The target is CutA, a divalent-cation tolerance protein from Hyphomicrobiales. The site on it combines two helical stretches with their adjoining loops, and the binder is a nanobody.

Target sequence: MELMQDESPDRLVCVQVTYADAKLARAVAKEIVEKRLAACVHQVRISSTYVWEGKVEEEAEHLLTAKTTMLRARDLETFIRANHPYDEPEFLVLPADAASEGYAKWVRESVA

Starting nanobody: EVQLVESGGGLVQAGGSLRLSCVASGIISNGNYMAWYRQPPGNERDWVATIYQETTLYADSVKGRFTVSRDNAKNTLYLQMNSLEPEDTATYYCWDKKRKIWGQGTLVTVSS

One side of the site runs from target D21 to E31 and mixes charged and nonpolar residues; the other runs from F79 to D87, passing from helix into loop at H84. Numbering is sequential along each chain, not by an antibody scheme. Every structure and outcome here is computed, and none is measured. Each candidate is made from the best design so far, the incumbent, and compared with it.

## Y33E with L57Y

Binder Y33, in CDR1, rests against target N83, H84 and P85, while L57, in CDR2, touches target E31. How should a candidate with Y33E and L57Y rank against the starting design?

It is predicted to rank far below, and no reliable binding arrangement emerges. Trading a ring for a charge at 33 may cost packing, and tyrosine may crowd position 57, but the effects cannot be separated.

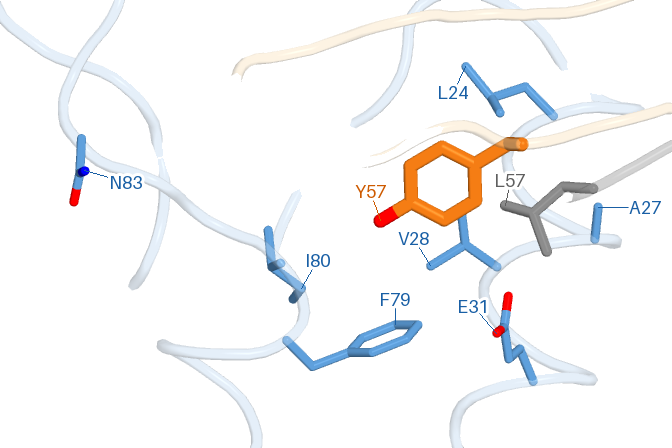
L57Y near target A27, V28, E31 and N83, with the old side chain gray, the new one orange and target residues blue. Throughout, dashed lines are the polar contacts of just the one model drawn; the text counts only contacts that most of the models share.

## Y33R with K97N

Binder K97, in CDR3, hydrogen-bonds to the backbone of target H84 and Y86 and lies along P85 to D87, next to the patch under binder Y33. Where does a candidate with Y33R and K97N land relative to the incumbent?

It lands far below in the prediction, with its placement uncertain. Both edits plausibly disturb the hold on the same target loop, and asparagine lacks lysine's reach and charge.

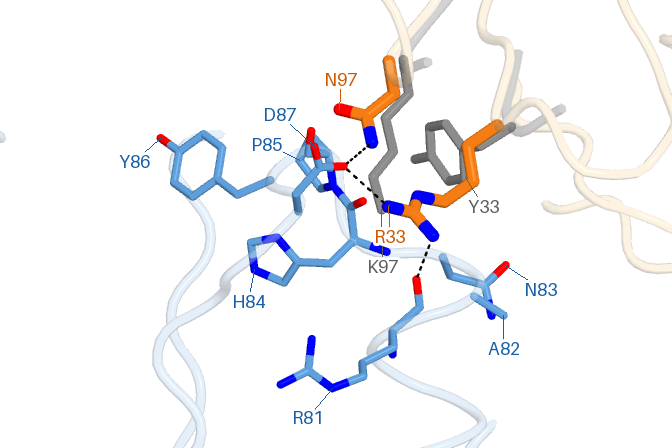
Y33R and K97N beside target R81 through D87.

## Y33S with Y52P

Binder Y52, in CDR2, touches target A82, and binder Y33 covers the next three target residues. Is it true that Y33S with Y52P would leave binding unaffected?

No, predicted binding drops, and the new contacts cannot be assigned. Two aromatic surfaces disappear and proline restricts the backbone, so either edit could be responsible.

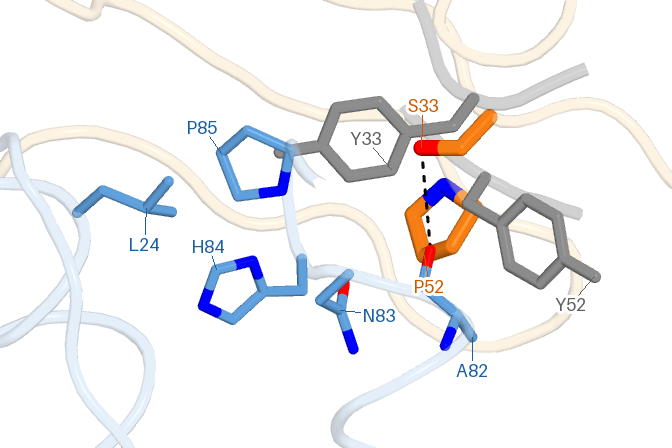
Y33S and Y52P with target L24 and A82 through P85.

## Y33R

The edit Y33R alone replaces the binder ring lying on target N83, H84 and P85. Does it give CutA a stronger partner than the incumbent?

No, a much weaker one is predicted, without a dependable pose. Arginine is thus damaging even with binder K97 intact, probably because a flexible, charged chain substitutes poorly for a ring against histidine and proline.

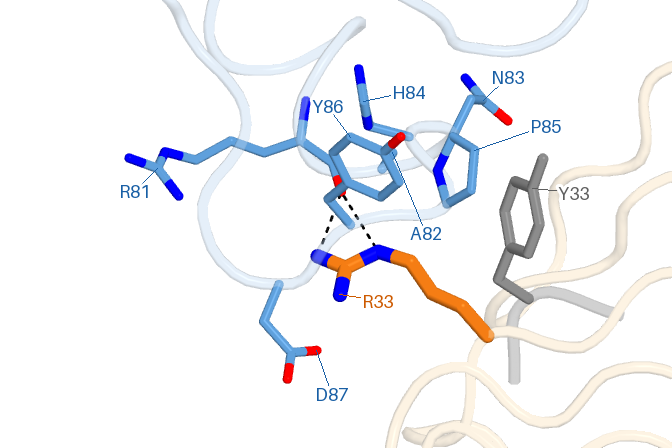
Y33R alongside target R81 through D87.

## L57I with W95Y

Binder L57 contacts target E31, and W95, in CDR3, sits against target P85. How should L57I with W95Y rank against the incumbent?

The candidate ranks below it in predicted binding, and its pose is unresolved. A smaller ring may cover the proline less well, though isoleucine's different branching could also matter.

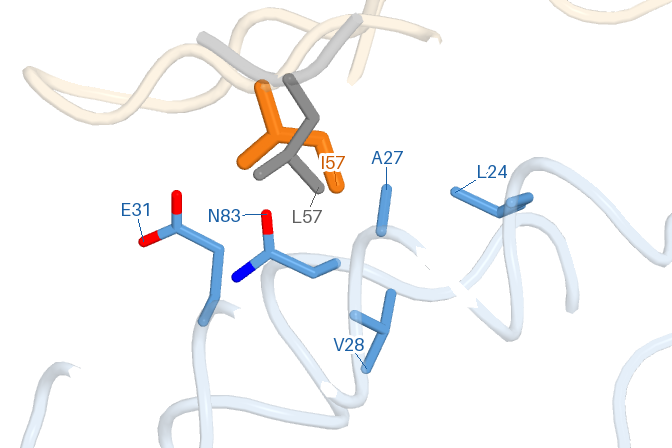
L57I among target L24, A27, V28, E31 and N83.

## W95H

The edit W95H changes only the binder tryptophan that meets target P85. Where does this candidate land?

Its computed standing is far below the incumbent, with no trustworthy contacts to inspect. Proline packs well on broad aromatic faces, and the smaller, more polar histidine likely offers too little surface.

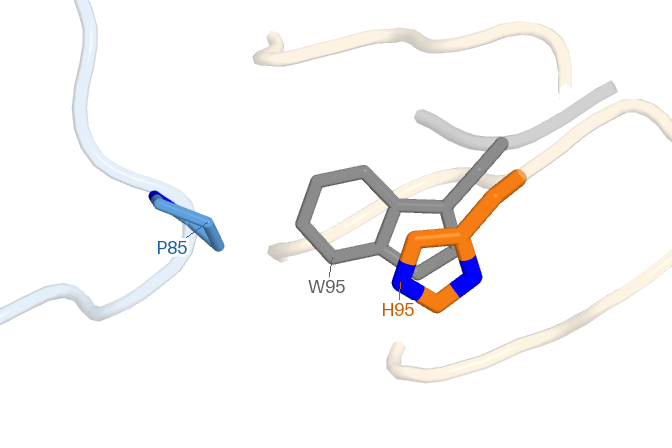
W95H next to target P85.

## T56I

Binder T56, in CDR2, makes no steady contact with the target. Would T56I leave binding unaffected?

No, binding is predicted to rise, and T56I is carried forward. The isoleucine has no steady contact either, but binder L57 now reaches target V28, and framework D46 packs against its salt-bridge partner, target K23. The benefit may be indirect, through a shift in how CDR2 sits.

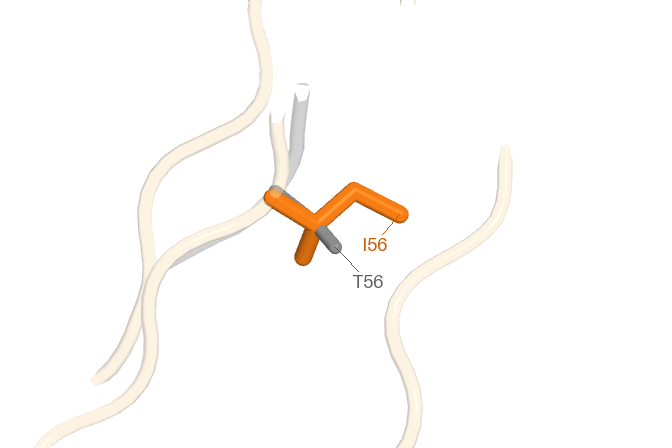
T56I, with no target residue close enough to be drawn.

## Y33Q with T50I

Binder T50, in CDR2, only grazes target L24, while binder Y33 spans target N83 to P85. Do Y33Q and T50I together make a stronger partner than the incumbent?

No, the modelled partner is weaker. Binder I50 packs against target L24, and Q33 touches target N83 and hydrogen-bonds to the A82 backbone. However, position 33 gives up target H84 and P85, and binder W95 also loses P85. The lost loop packing seems to outweigh the gains.

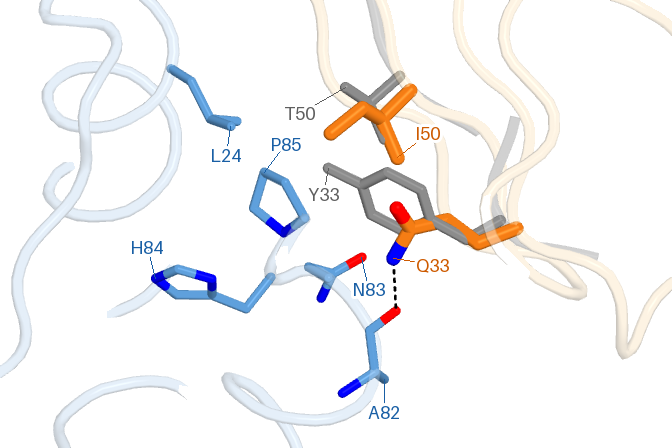
Y33Q and T50I with target L24 and A82 through P85.

## Y33F

The edit Y33F removes just the hydroxyl from the binder ring over target N83, H84 and P85. How should this candidate rank?

The prediction puts it far below the incumbent. Phenylalanine contacts target A82, N83 and H84 but not P85, and binder L57 loses target V28. The hydroxyl may help position the ring, although these contact changes hardly explain so large a drop.

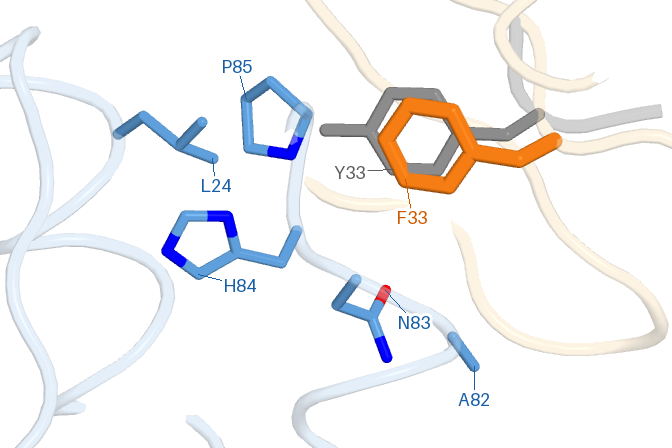
Y33F near target L24 and A82 through P85.

## T55S with K97V

Binder T55, in CDR2, brushes target E31, K35 and N83. Binder K97 bonds to the backbone of target H84 and Y86 and touches H84 and P85. Where does T55S with K97V land?

It is predicted to fall far below the incumbent, and no convincing pose is found. Valine's side chain cannot donate lysine's hydrogen bonds, making K97V the likelier cause, though it is not tested alone.

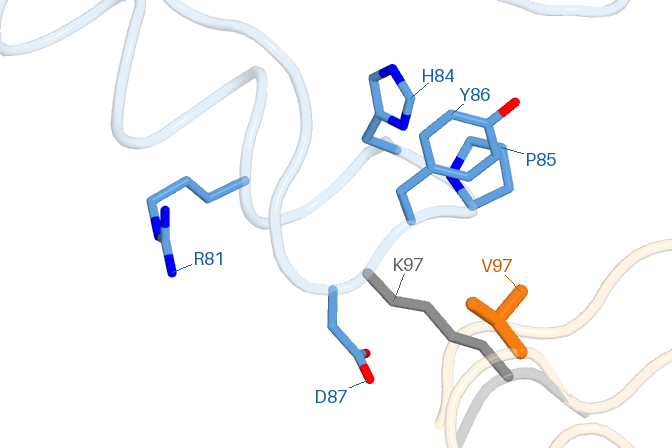
K97V laid onto the earlier design's pose, with target R81 and H84 through D87.

## A59Q with R99Y

Binder A59, in CDR2, touches target K23, whereas R99, in CDR3, has no steady target contact. Is binding unaffected by A59Q with R99Y?

No, predicted binding rises, and both edits join the incumbent. Binder Q59 keeps the contact with target K23 and adds a hydrogen bond to it, while Y99 finds no steady partner. Glutamine's carbonyl suits a lysine donor, which could explain the gain, but a contribution from R99Y cannot be excluded.

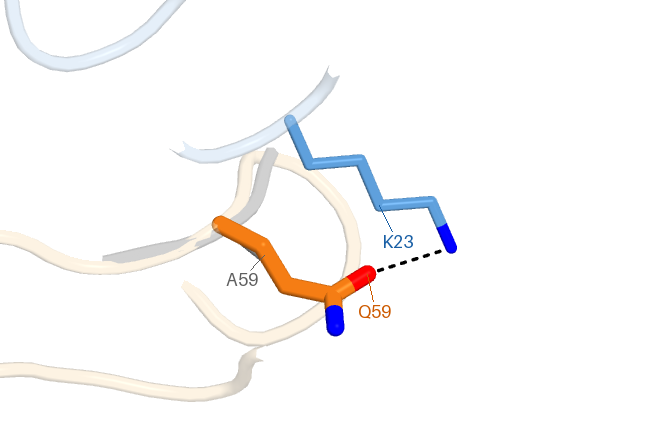
A59Q beside target K23.

## Y33R on the current incumbent

With T56I, A59Q and R99Y in place, binder Y33 still lies on target N83, H84 and P85. Does Y33R give a stronger partner in this setting?

No, the candidate is expected to bind much more weakly and again cannot be placed reliably. The edits elsewhere apparently do not relieve the dependence on tyrosine.

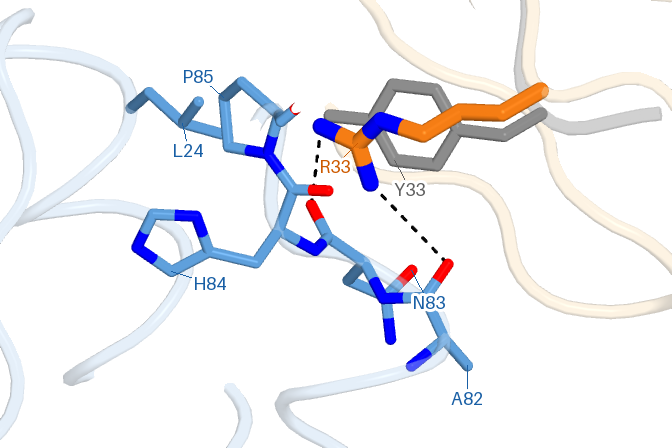
Y33R with target L24 and A82 through P85.

## T55G

Binder T55 now lightly touches target E31 and N83. How should T55G, which removes its side chain, rank against the incumbent?

It ranks above in predicted binding and becomes the incumbent. Glycine makes no steady contact, but binder Y33 gains a hydrogen bond to the backbone of target N83, and binder Y52 gains packing against N83. Less bulk or greater backbone freedom probably lets both tyrosines settle against the helix end.

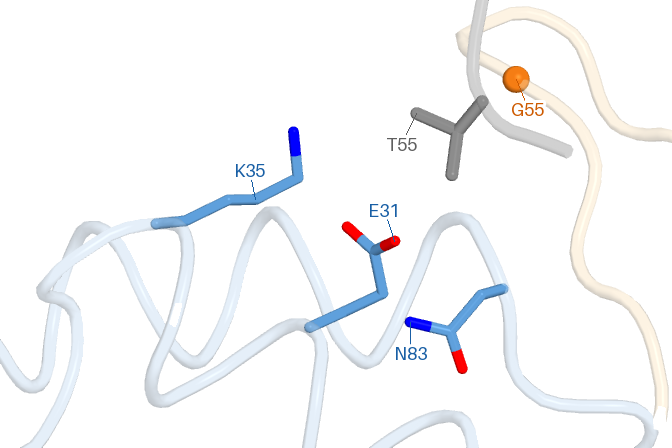
T55G near target E31, K35 and N83.

## Y52L

Binder Y52 now rests on both target A82 and N83. Where does Y52L land relative to the incumbent?

It is computed to land below. Leucine keeps only target N83, while binder Y33 loses its hydrogen bond to that residue and binder L57 its packing there. The tyrosine at 52 may support its neighbours' contacts as well as its own.

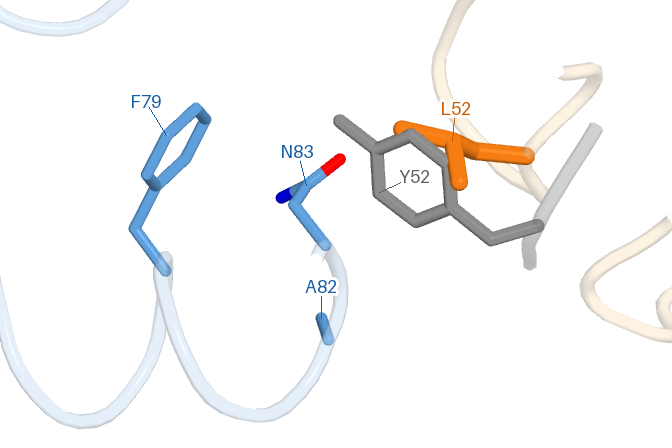
Y52L facing target F79, A82 and N83.

## Y52I with Y58K

Binder Y58, in CDR2, skims target A27, and binder Y52 covers target A82 and N83. Would Y52I with Y58K leave binding unchanged?

No, binding is expected to drop. Binder I52 holds only target A82, K58 still skims target A27, and the bond from binder Y33 to target N83 disappears. The resemblance to Y52L points toward position 52, without clearing Y58K.

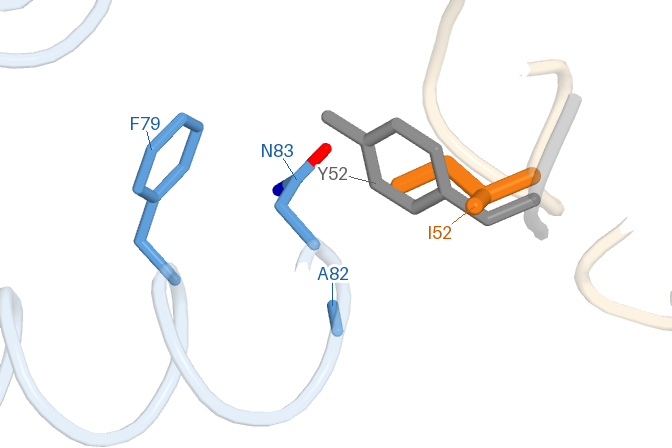
Y52I beside target F79, A82 and N83.

## Y52H

The edit Y52H swaps the binder tyrosine on target A82 and N83 for a smaller polar ring. Does CutA gain a stronger partner?

No, a weaker one is predicted. Histidine retains both contacts and even hydrogen-bonds to target N83, yet binder Y33 loses its bond to the N83 backbone. Leucine, isoleucine and histidine all share that loss, suggesting that tyrosine's shape at 52 helps keep Y33 aligned.

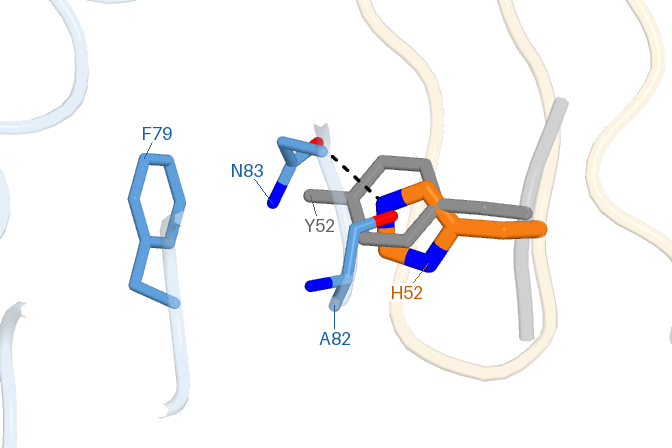
Y52H with target F79, A82 and N83.

## E54D with G55T

In the binder's CDR2, E54 makes glancing contact with target A82, and G55 has no steady contact. How should E54D with G55T rank against the incumbent?

It ranks far below in the prediction. Binder D54 has no steady contact, and T55 just brushes target N83, which loses its hydrogen bond from binder Y33 and its packing with Y52 and L57. Restoring threonine plausibly undoes glycine's benefit, and the shorter acid may add to the cost.

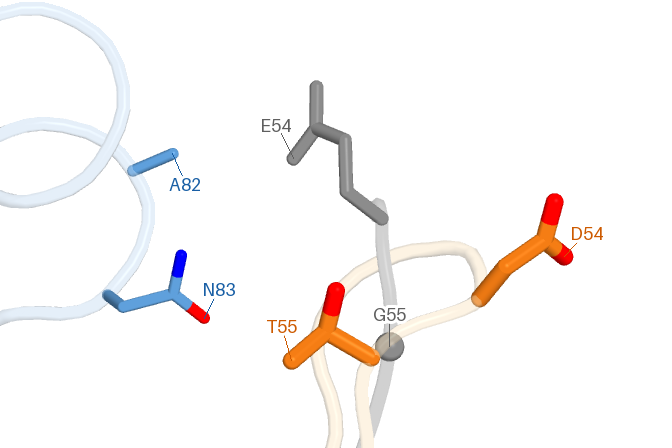
E54D and G55T near target A82 and N83.

## What the predictions favor

The best design carries T55G, T56I, A59Q and R99Y. It is predicted to bind far better than the start, with a confidently modelled interface.

Final nanobody: EVQLVESGGGLVQAGGSLRLSCVASGIISNGNYMAWYRQPPGNERDWVATIYQEGILYQDSVKGRFTVSRDNAKNTLYLQMNSLEPEDTATYYCWDKKYKIWGQGTLVTVSS

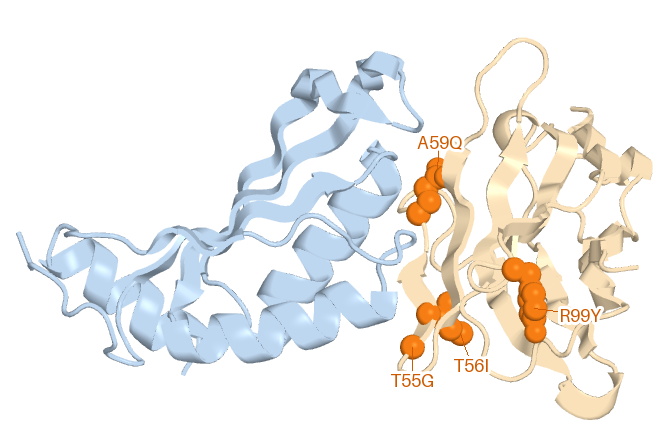
The final complex, with the target pale blue, the binder pale orange and side chains that differ from the start as orange spheres.

The predictions favor a binder that covers target A82 to P85 with aromatic rings: tyrosine at 33 for packing and a bond to the N83 backbone, tyrosine at 52 against A82 and N83, and tryptophan at 95 on P85. Lysine at binder 97 bonds to the target loop's backbone, though it is only edited in pairs. Glycine at 55 and isoleucine at 56 appear to help indirectly.

Across the site, the favored binder has leucine at 57 against target E31 and N83, and glutamine at 59, introduced together with Y99, bonding to target K23. Binder W47 covers target D21, K23, L24 and A27, while binder D46, D60 and K100 form salt bridges with target K23, K30 and D87 respectively; no edit tests these positions.

The predictions disfavor replacing binder Y33, even with phenylalanine, shrinking the rings at 52 or 95, and returning threonine to 55. They also disfavor candidates that gain a hydrogen bond while loosening the existing hold on target N83 to P85.